The binder covers one face of a small β-sheet and the loops around it. The middle of that face is mostly greasy, with a histidine and some backbone on offer. Acidic side chains sit along one side, and basic ones along another. The target is a KTSC domain-containing protein from Acidobacteriota, and the chain used here may be only one domain of it. The binder is an 87-residue minibinder. Every structure and every outcome on this page is computed; nothing has been measured.

Target sequence: MPSTVIAAMHYDAASHVLTIVYRGKRGVYHYFEVPPEEYAAFRAATSKGTYLNEIFKPKGYLFERQKASASG

Starting binder sequence: QRRVERIRARFSPRTLRRQQLIADLMALVAEYARRNPGAFGELLPLPAKGGGPPVLFRDDYEFPNAEFEALDLEAAVRRMRELLAAQ

In silico complex, binder last:
């Protein structure tokens, strides 16, 4: 079921980068050095919003907000 | 700052371009879903590599890696921009 916080998620296993598009104005974030096991757990979570706030974010992965080139 | 820059310096230009295209596409699909709440769960036909049959994307969620690998990302971004511009 869709998350009220996360609009889309993509994991690149070759680079270990997890990309998250947040609903609303926050935009797109790349999280670096994310192990594939973390992504597997995140993807399998019953509530992706809860996993994000209670498990994923506390682990403190380095991240960068992608400057989107969307037609604005 | 310095740690993120060090990580990014390890990526090839091709990988950085792919990351940008994926981020652009994901953001455009999310914006489309925001503007079209009645389209929740709608399958979006997006261009495939090599001119094959369109890849059918859901407009609201995770993009499975297999669908990402099948997309012509540049064409898919253009298609989503066209859809949004028509609104």
């Amino acid at each position: 079921m869709p998350s009220t916080v996360i609009a889309a998620m993509h994991y690149d296993a070759a680079s270990h980068v997890l990309t998250i598009v947040y609903r609303g104005k926050r935009g797109v974030y790349h999280y670096f050095e994310v192990p594939p096991e973390e992504y597997a757990a995140f993807r399998a979570a019953t509530s992706k919003g809860t996993y994000l706030n209670e498990i994923f974010k506390p682990k403190g992965y380095l991240f960068e907000r992608q400057k989107a080139s969307a037609s604005g | 700052q310095r740690r993120v820059e060090r990580i990014r310096a390890r990526f090839s230009p091709r990988t950085l371009r792919r990351q940008q295209l994926i981020a652009d596409l994901m953001a455009l699909v999310a914006e489309y879903a925001r503007r079209n709440p009645g389209a929740f769960g709608e399958l979006l036909p997006l261009p495939a590599k090599g001119g094959g049959p369109p890849v059918l994307f859901r407009d609201d969620y995770e993009f499975p890696n297999a669908e990402f690998e099948a997309l012509d990302l540049e064409a898919a971004v253009r298609r989503m921009r066209e859809l949004l511009a028509a609104q």

On the target, the strands supply Ala7 to Asp12, Val17, Thr19, Val21, Val28, His30, Phe32, Phe63 and Glu64. Loops add Met1 to Ser3, Ser15, Glu33, Leu62 and Gln66 to Ser69, and helices add Tyr39, Arg43 and Lys48.

The starting binder meets this surface in three stretches. Its first helix and the loop just after it place Val4, Ile7, Arg8 and Phe11 around the target's Phe32, with Arg8 paired to Glu64 and Arg10 to Glu33. The second helix runs across the sheet, with Met26 over the target's Ala8, Met9, His10, Thr19 and Val21. A later loop and the third helix bring Tyr61, Phe63, Asn65 and Phe68 to the target's first strand and the residues before it.

Mutations are written as I7H, meaning binder Ile7 becomes His. Each round is compared with the current lead, which at first is the starting binder.

## Round 1: I7H

The likely effect of I7H is that binding gets weaker, so Ile7 stays in the lead. Ile7 sits on the first helix, against the target's Phe32, Glu33 and Leu62. His7 is modelled touching the same three residues, but its neighbors loosen: binder Val4 loses Phe32, and binder Phe11 loses Val17. A plausible reason is polarity, since histidine is less at home than isoleucine beside Phe32 and Leu62.

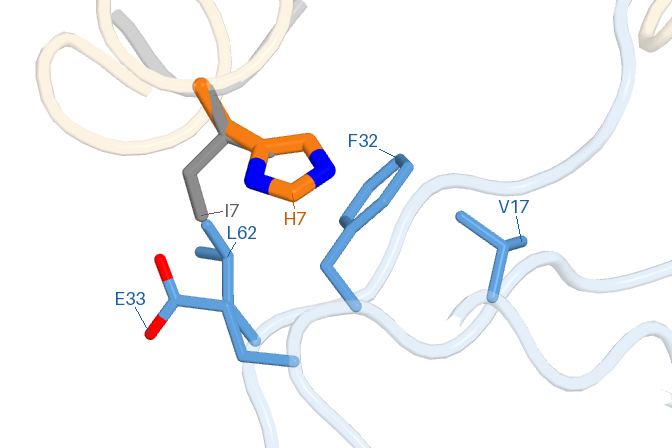
Close-up of I7H, with the old side chain in gray, the new one in orange and the target's Val17, Phe32, Glu33 and Leu62 in blue. Here and below, any dashes link polar atoms that lie close in one sampled model; the discussion ignores those that don't recur across predictions.

## Round 2: D24E

D24E is worth a look, because it isn't predicted to move binding to the target either way. The lead is unchanged. Asp24, on the second helix, has no lasting contact with the target, and the longer Glu24 only grazes Ser69. Other contacts shift: binder Tyr61 and Phe63 each gain a backbone-to-backbone hydrogen bond with Met9, and binder Glu62 settles against Arg43, while binder Gln20 gives up its hydrogen bond to Gln66. The mutation keeps the negative charge, which may be why so little changes overall.

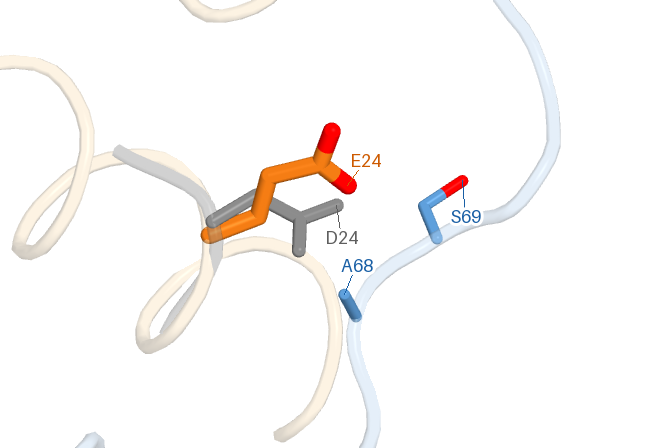
Close-up of D24E beside the target's Ala68 and Ser69.

## Round 3: F11Y + N65Y + R81H

Per the model, binding after F11Y + N65Y + R81H moves downward relative to the current lead, which is kept. In the lead, Phe11 lies against the target's Ser15, Val17 and Phe32. Asn65 hydrogen-bonds to His10 and to the backbone of Tyr11, and Arg81 makes only light contact with Ala70. The variant has no settled predicted pose, so its new contacts can't be read. Tyr11 would bring a polar hydroxyl to a largely greasy spot, which may hurt, but the round can't separate the three mutations.

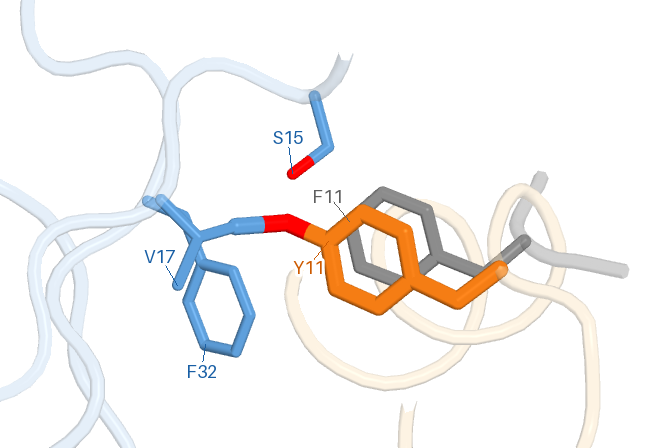
Close-up of F11Y near the target's Ser15, Val17 and Phe32.

## Round 4: Q20T + D24K + R81H

Introducing Q20T + D24K + R81H into the binder is predicted to keep its affinity for the target about where it was. None of the three is carried forward. Gln20 loses its hydrogen bond to Gln66, and Thr20 only brushes that residue. Lys24 comes lightly up to Ala68, and His81 has no lasting contact. Binder Tyr61 slips off Pro2, yet Tyr61 and Phe63 both gain backbone-to-backbone hydrogen bonds with Met9. Those gains may offset the losses.

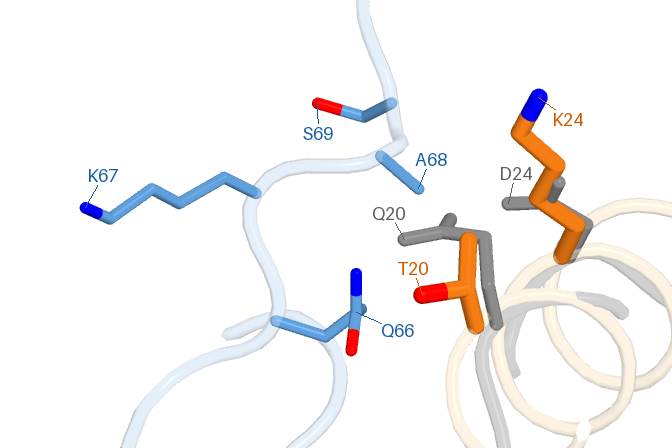
Close-up of Q20T and D24K near the target's Gln66, Lys67, Ala68 and Ser69.

## Round 5: I7H + E62Q + F68H

Against the current lead, the I7H + E62Q + F68H variant is predicted to lose on affinity, and the lead stands. His7 keeps Phe32 and Glu33 but loses Leu62. Gln62 no longer has the faint contact that Glu62 makes with Lys48. His68, on the third helix, still lies against the target's His10, as Phe68 does, and adds a hydrogen bond to it. I7H is also predicted to weaken binding by itself, so its polarity may account for part of this result; the shares of the other two remain unknown.

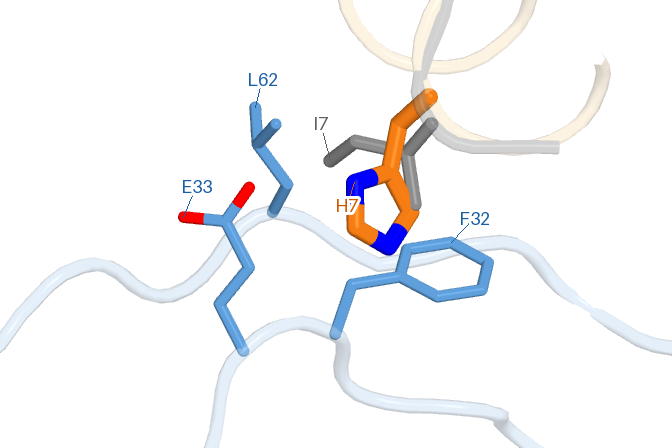
Close-up of I7H from the triple variant, with the target's Phe32, Glu33 and Leu62.

## Round 6: D60N + F68Y + R81K

The likely effect of D60N + F68Y + R81K is that binding gets neither stronger nor weaker. The lead stays as it is. Tyr68 rests against the target's His10 just as Phe68 does, perhaps because both side chains are aromatic. Asn60 loses a faint touch on Ala7, and Lys81 grazes Ser71 where Arg81 grazes Ala70. On the second helix, Asp24 takes up a hydrogen bond to Gln66 while Gln20 drops its own, and Ala23 moves off the same residue.

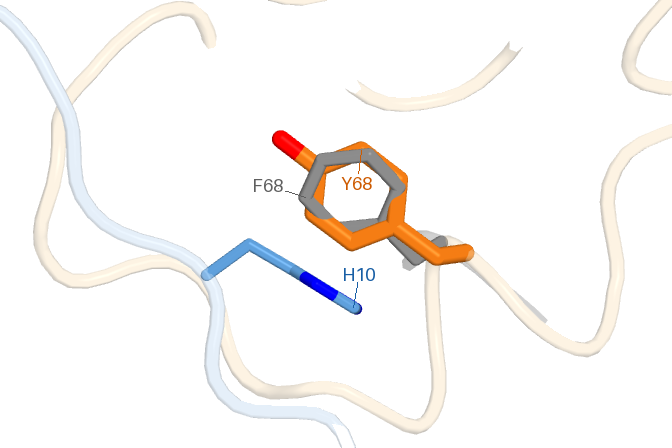
Close-up of F68Y against the target's His10.

## Round 7: A23L

A23L is worth a look, because it is predicted to impair binding to the target, and it does so as a lone mutation. Ala23 is kept. This small residue on the second helix sits against the target's Gln66. With Leu23 the model finds no settled pose, so the contacts don't show what goes wrong. The likeliest explanation is size: leucine may need more room than this tight stretch of the interface offers.

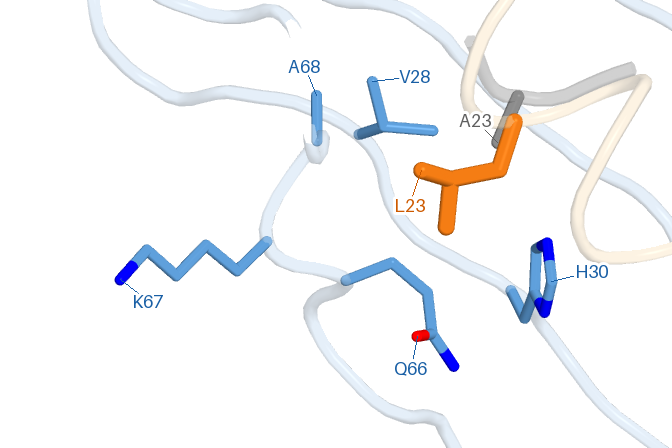
Close-up of A23L near the target's Val28, His30, Gln66, Lys67 and Ala68.

## Round 8: R8N + A23M + D60E

Per the model, binding after R8N + A23M + D60E moves downward relative to the current lead, which carries on unchanged. Arg8 lies along Phe32 and Glu64 on the target and forms a salt bridge with Glu64. Ala23 sits against Gln66, and Asp60 lightly meets Ala7. The variant's pose is too uncertain to say what replaces these contacts. Asn8 has no positive charge to offer Glu64, which may matter, but the round doesn't isolate it from the larger side chain at position 23 or from D60E.

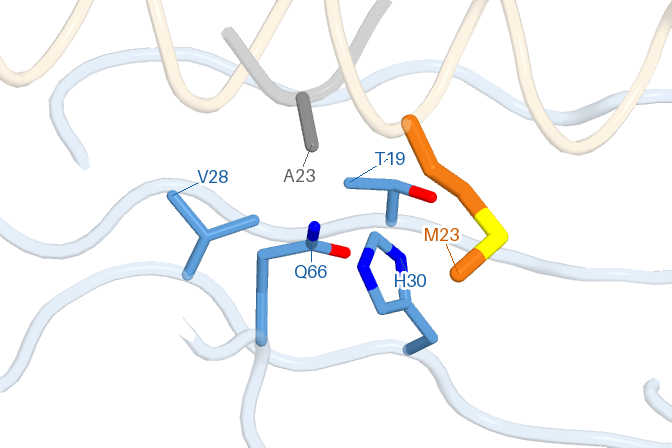
Close-up of A23M near the target's Thr19, Val28, His30 and Gln66.

## Round 9: R8F + D60E + Y61T

Introducing R8F + D60E + Y61T into the binder is predicted to lower its affinity for the target. The lead is retained. Phe8 still covers Phe32 and Glu64, but the salt bridge is gone, a likely cost because phenylalanine has no charge. Glu60 grazes Ala8 instead of Ala7. Thr61 gives up Tyr61's contact with Pro2 and shares a backbone-to-backbone hydrogen bond with Met9, as does Phe63. Nearby, Phe11 loses Phe32, Ala23 loses Gln66, and the hydrogen bond to Gln66 passes from Gln20 to Asp24. The three mutations can't be ranked from this round.

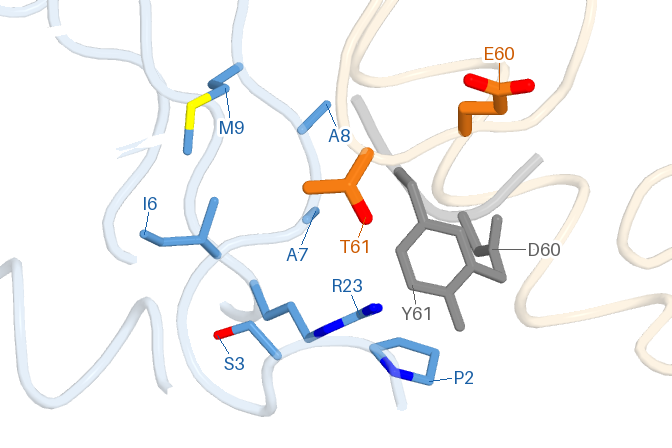
Close-up of Y61T and D60E near the target's Pro2, Ser3, Ile6, Ala7, Ala8, Met9 and Arg23.

## Round 10: Y61R + E62Q + N65S

Against the current lead, the Y61R + E62Q + N65S variant is predicted to tie on affinity. Its mutations are not adopted. Arg61 has only a light touch on Pro2, where Tyr61 sits firmly, and binder Phe40 leaves Pro2 as well. Gln62 lies loosely by Arg43 and Lys48. Ser65 loses both of Asn65's hydrogen bonds, to His10 and to the backbone of Tyr11, and just reaches Tyr11. On contacts alone this looks like a net loss, so they don't explain the tie.

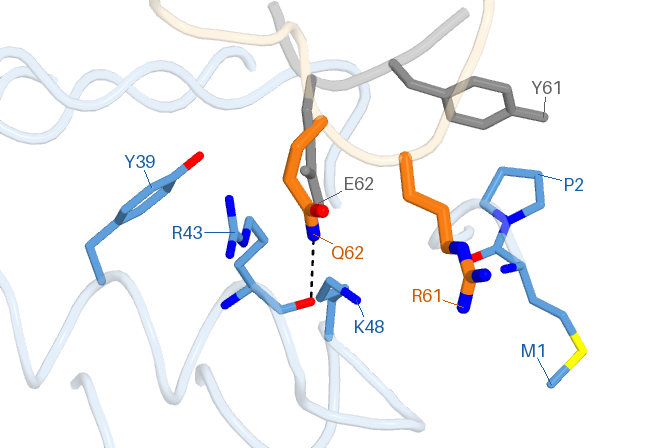
Close-up of Y61R and E62Q, with the old binder laid onto the new pose, near the target's Met1, Pro2, Tyr39, Arg43 and Lys48.

## Round 11: I7Q + R8L + M26S

The likely effect of I7Q + R8L + M26S is that binding gets much weaker, and all three original residues are kept. Together they hold much of the interface: Ile7 against Phe32, Glu33 and Leu62, Arg8 against Phe32 and Glu64, and Met26 across Ala8, Met9, His10, Thr19 and Val21. No dependable pose emerges for the variant. Ser26 is small and polar where methionine is long and greasy, so lost coverage of the sheet is a reasonable suspicion, though the blame can't be divided.

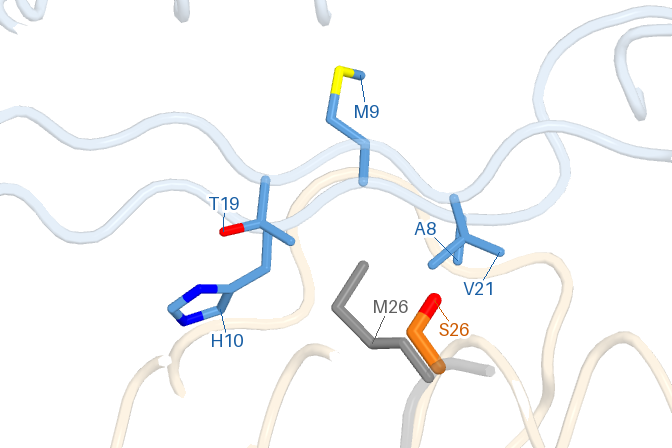
Close-up of M26S, with the variant laid onto the earlier design's pose, near the target's Ala8, Met9, His10, Thr19 and Val21.

## Round 12: Q20R + P64D + N65D

Q20R + P64D + N65D is worth a look, because it is predicted to improve binding to the target. All three mutations are carried forward in a new current lead. Arg20 swaps Gln20's hydrogen bond to Gln66 for one to the backbone of Lys67, and Asp24 now hydrogen-bonds to Gln66. Asp64 lightly meets His10, where Pro64 grazes Arg43. Asp65 keeps the hydrogen bond to His10, loses the one to the Tyr11 backbone, and sits near the target's Asp12, a like charge. Ala23 loses its firm contact with Gln66. The new polar contacts around Gln66 and Lys67 may outweigh these costs, but no single mutation can be credited.

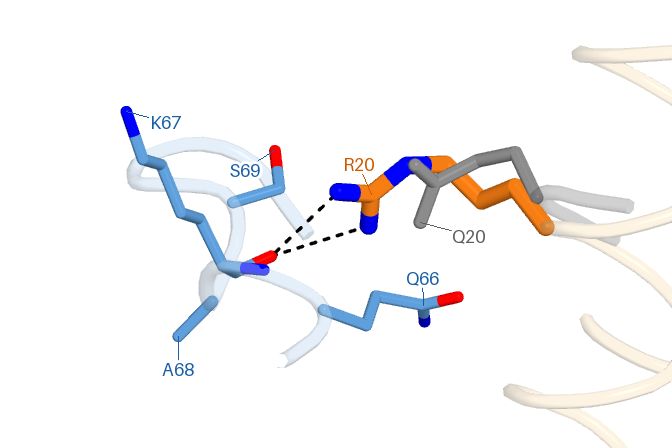
Close-up of Q20R near the target's Gln66, Lys67, Ala68 and Ser69.

## Round 13: I22L + A23N + F63E

Per the model, binding after I22L + A23N + F63E moves sharply downward relative to the current lead, which is retained. In that lead, Ile22 rests on the target's His10, and Ala23 lightly meets Thr19, Val21, Val28, His30 and Gln66. Phe63 covers Ala8 and shares a backbone-to-backbone hydrogen bond with Met9. The variant's pose is unsettled, so its contacts can't be compared. Glu63 would put a full negative charge where an aromatic ring meets Ala8, a possible cause, though the other two mutations may contribute.

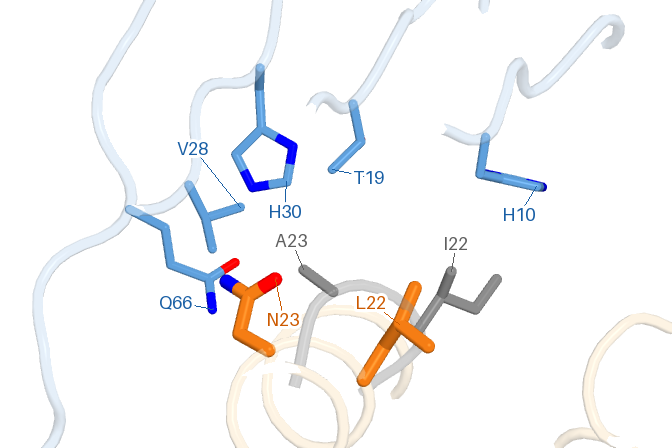
Close-up of I22L and A23N, with the variant laid onto the earlier design's pose, near the target's His10, Thr19, Val28, His30 and Gln66.

## Round 14: F11W + Y61E + R81I

Introducing F11W + Y61E + R81I into the binder is predicted to lower its affinity for the target, so the lead keeps its own residues. Trp11 holds the same neighbors as Phe11: Ser15, Val17 and Phe32. Glu61 trades Tyr61's backbone-to-backbone hydrogen bond with Met9 for one to the backbone of Ser3, and leans on Ser3 and Lys48. Ile81, like Arg81, has no lasting contact. Binder Val4 gains Leu62, Thr15 gains Ser15, and Arg18 gains a salt bridge with Asp12. Against that, Arg8 comes away from the surfaces of Phe32 and Glu64, and Asp24 loses Gln66. The weaker Arg8 contact may tip the balance, but the picture is mixed.

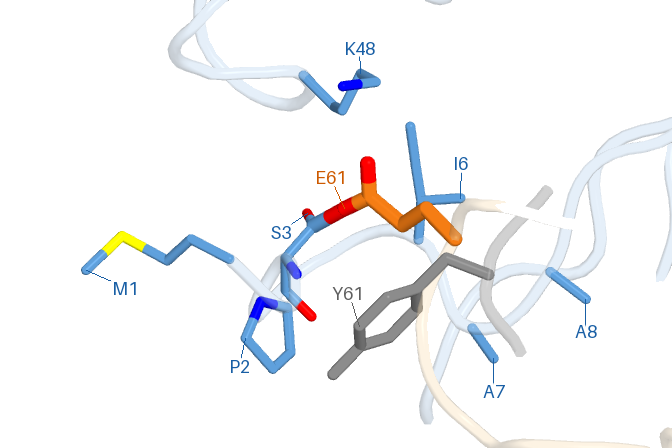
Close-up of Y61E near the target's Met1, Pro2, Ser3, Ile6, Ala7, Ala8 and Lys48.

## Round 15: F63Q

Against the current lead, the F63Q variant is predicted to tie on affinity, and Phe63 stays. Gln63 has only light contact with Met9 and His10, having lost both Ala8 and the backbone-to-backbone hydrogen bond with Met9. Binder Tyr61 moves in, covering Ala8 and hydrogen-bonding to the backbone of Met1. That neighboring aromatic side chain may make up for the one removed.

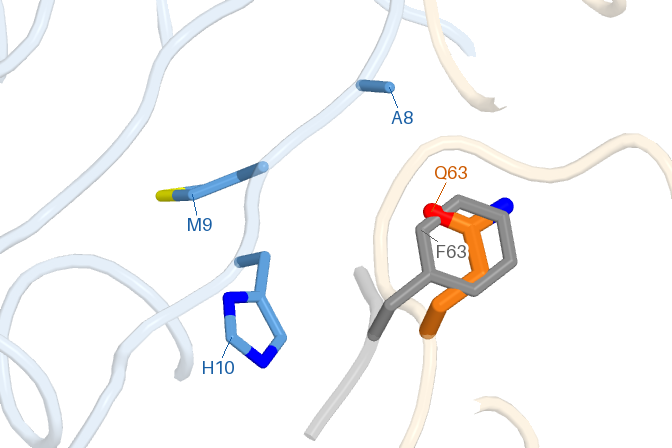
Close-up of F63Q near the target's Ala8, Met9 and His10.

## Round 16: R8F

The likely effect of R8F is that binding gets weaker, and Arg8 is kept. With a single mutation, this round isolates the position. Phe8 still lies against Glu64 but loses Phe32 and the salt bridge. Binder Val4 shifts from Glu64 to Leu62, and the backbone of Arg20 gains a hydrogen bond to Gln66. The simplest reading is charge: phenylalanine can't pair with the acidic Glu64.

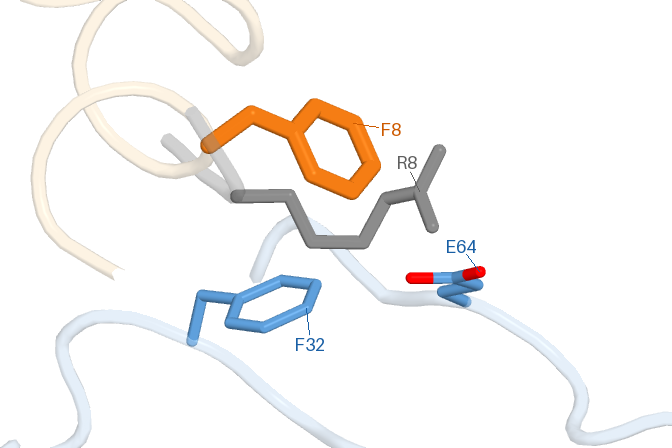
Close-up of R8F near the target's Phe32 and Glu64.

## Round 17: I22T + A30S + Y61K

I22T + A30S + Y61K is worth a look, because it is predicted to impair binding to the target. The lead doesn't change. Thr22 still rests on the target's His10, and Ser30 lightly meets Ala7, Ala8 and Val21, where Ala30 meets only Ala7. Lys61 has no lasting contact, so the backbone-to-backbone hydrogen bond with Met9 is gone. Ala23 regains Gln66, but Arg8 loses Phe32, Asp24 loses its hydrogen bond to Gln66, and Asp65 loses the one to His10. The lost polar contacts may explain the drop, without showing which mutation starts it.

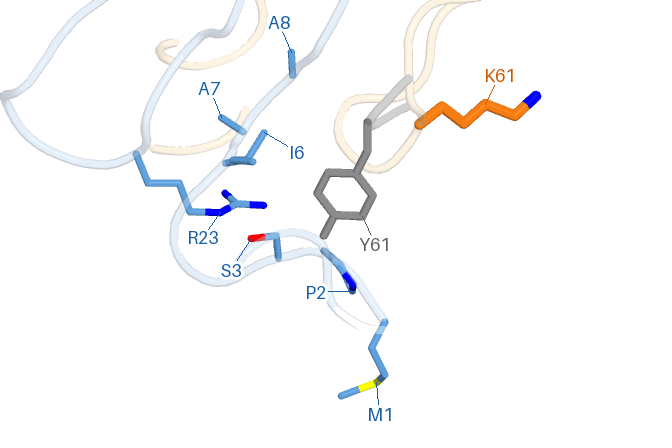
Close-up of Y61K near the target's Met1, Pro2, Ser3, Ile6, Ala7, Ala8 and Arg23.

## Round 18: R8E + Y61K + F68W

Per the model, binding after R8E + Y61K + F68W moves far downward relative to the current lead, which stays in place. Glu8 faces the target's Glu64, so a salt bridge becomes a meeting of like charges, a likely source of much of the harm. Lys61 again finds no lasting contact, while Trp68 still lies against His10. Binder Gln19 gains a hydrogen bond to Asp12, and the backbone of Arg20 gains one to Gln66. Val4 loses Phe32, Glu62 loses its salt bridge with Lys48, and Phe63 loses Ala8. The three effects remain tangled.

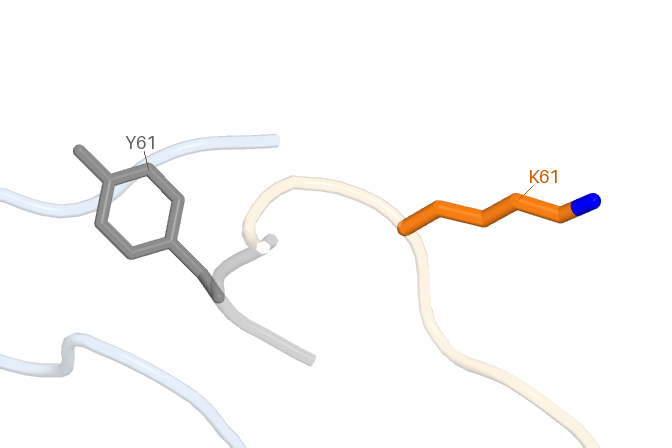
Close-up of Y61K, with the old binder laid onto the new pose and no target residue close enough to be drawn.

## Round 19: F63Y

Introducing F63Y into the binder is predicted to raise its affinity for the target, and Tyr63 joins the lead. The main contacts at this position read the same before and after: the ring covers Ala8, and the backbone shares a hydrogen bond with the backbone of Met9. The mutation adds just a hydroxyl to the ring. That group may be favorable here, but the contacts don't show how.

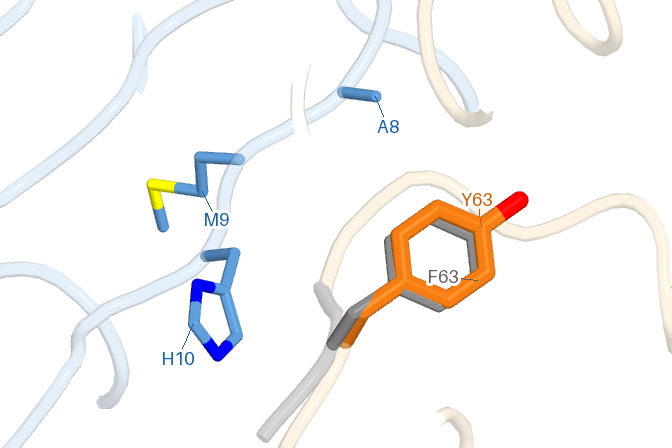
Close-up of F63Y near the target's Ala8, Met9 and His10.

## The best design

The overall best is the lead after F63Y. It differs from the starting binder by Q20R, F63Y, P64D and N65D, and is predicted to bind far more strongly than that start.

Final binder sequence: QRRVERIRARFSPRTLRRQRLIADLMALVAEYARRNPGAFGELLPLPAKGGGPPVLFRDDYEYDDAEFEALDLEAAVRRMRELLAAQ

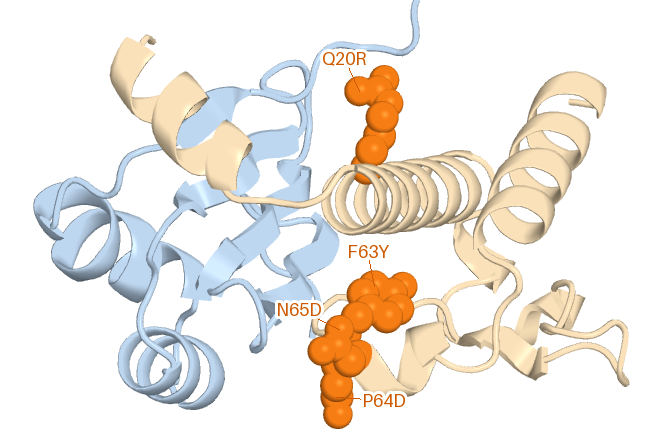
The whole final complex, with the target in pale blue, the binder in pale orange and the side chains that differ from the start as orange spheres.

## What this target wants from a binder

The clearest demand is a positive charge facing the target's Glu64. The predictions favor Arg8: replacing it with Phe alone weakens binding, and every combination that removes it also loses, most heavily with Leu or Glu. Avoid an acid here.

Around Phe32 and Leu62, they favor a greasy side chain at position 7. Ile7 to His is unfavorable by itself. Phe11 suits its place beside Val17 and Phe32, though Tyr and Trp were tried there only in losing combinations.

Over the central strands, long, greasy Met26 covers the most ground, and its one replacement, Ser, belongs to a much weaker triple. Position 23 favors small Ala. Leu alone is harmful, and Met and Asn appear only in losing groups. Ile22 also looks worth keeping, on similarly shared evidence.

Near Gln66 and Lys67, Arg20 and Asp24 offer useful polar contacts. Neither is proven essential, since Thr20 with Lys24 is predicted to tie with the starting binder.

Along the target's first strand, position 63 favors an aromatic side chain, with Tyr ahead of Phe. Gln is tolerated, while Glu appears only in a much weaker group. Asp65 can hydrogen-bond to His10 and belongs to a winning trio, despite its closeness to Asp12. Position 68 accepts Phe or Tyr against His10. Position 61 is less clear: Arg is tolerated in one group, while Thr, Glu and Lys occur only in losing ones. Glu62 pairs with Arg43 and Lys48 in the final model, so an acid makes sense there, though Gln is tolerated in one group.

Position 81, at the edge, has little say: His and Lys there both appear in groups that tie. Overall, the predictions favor keeping the greasy core and the Arg8 charge pair, and looking for gains among the polar contacts around them.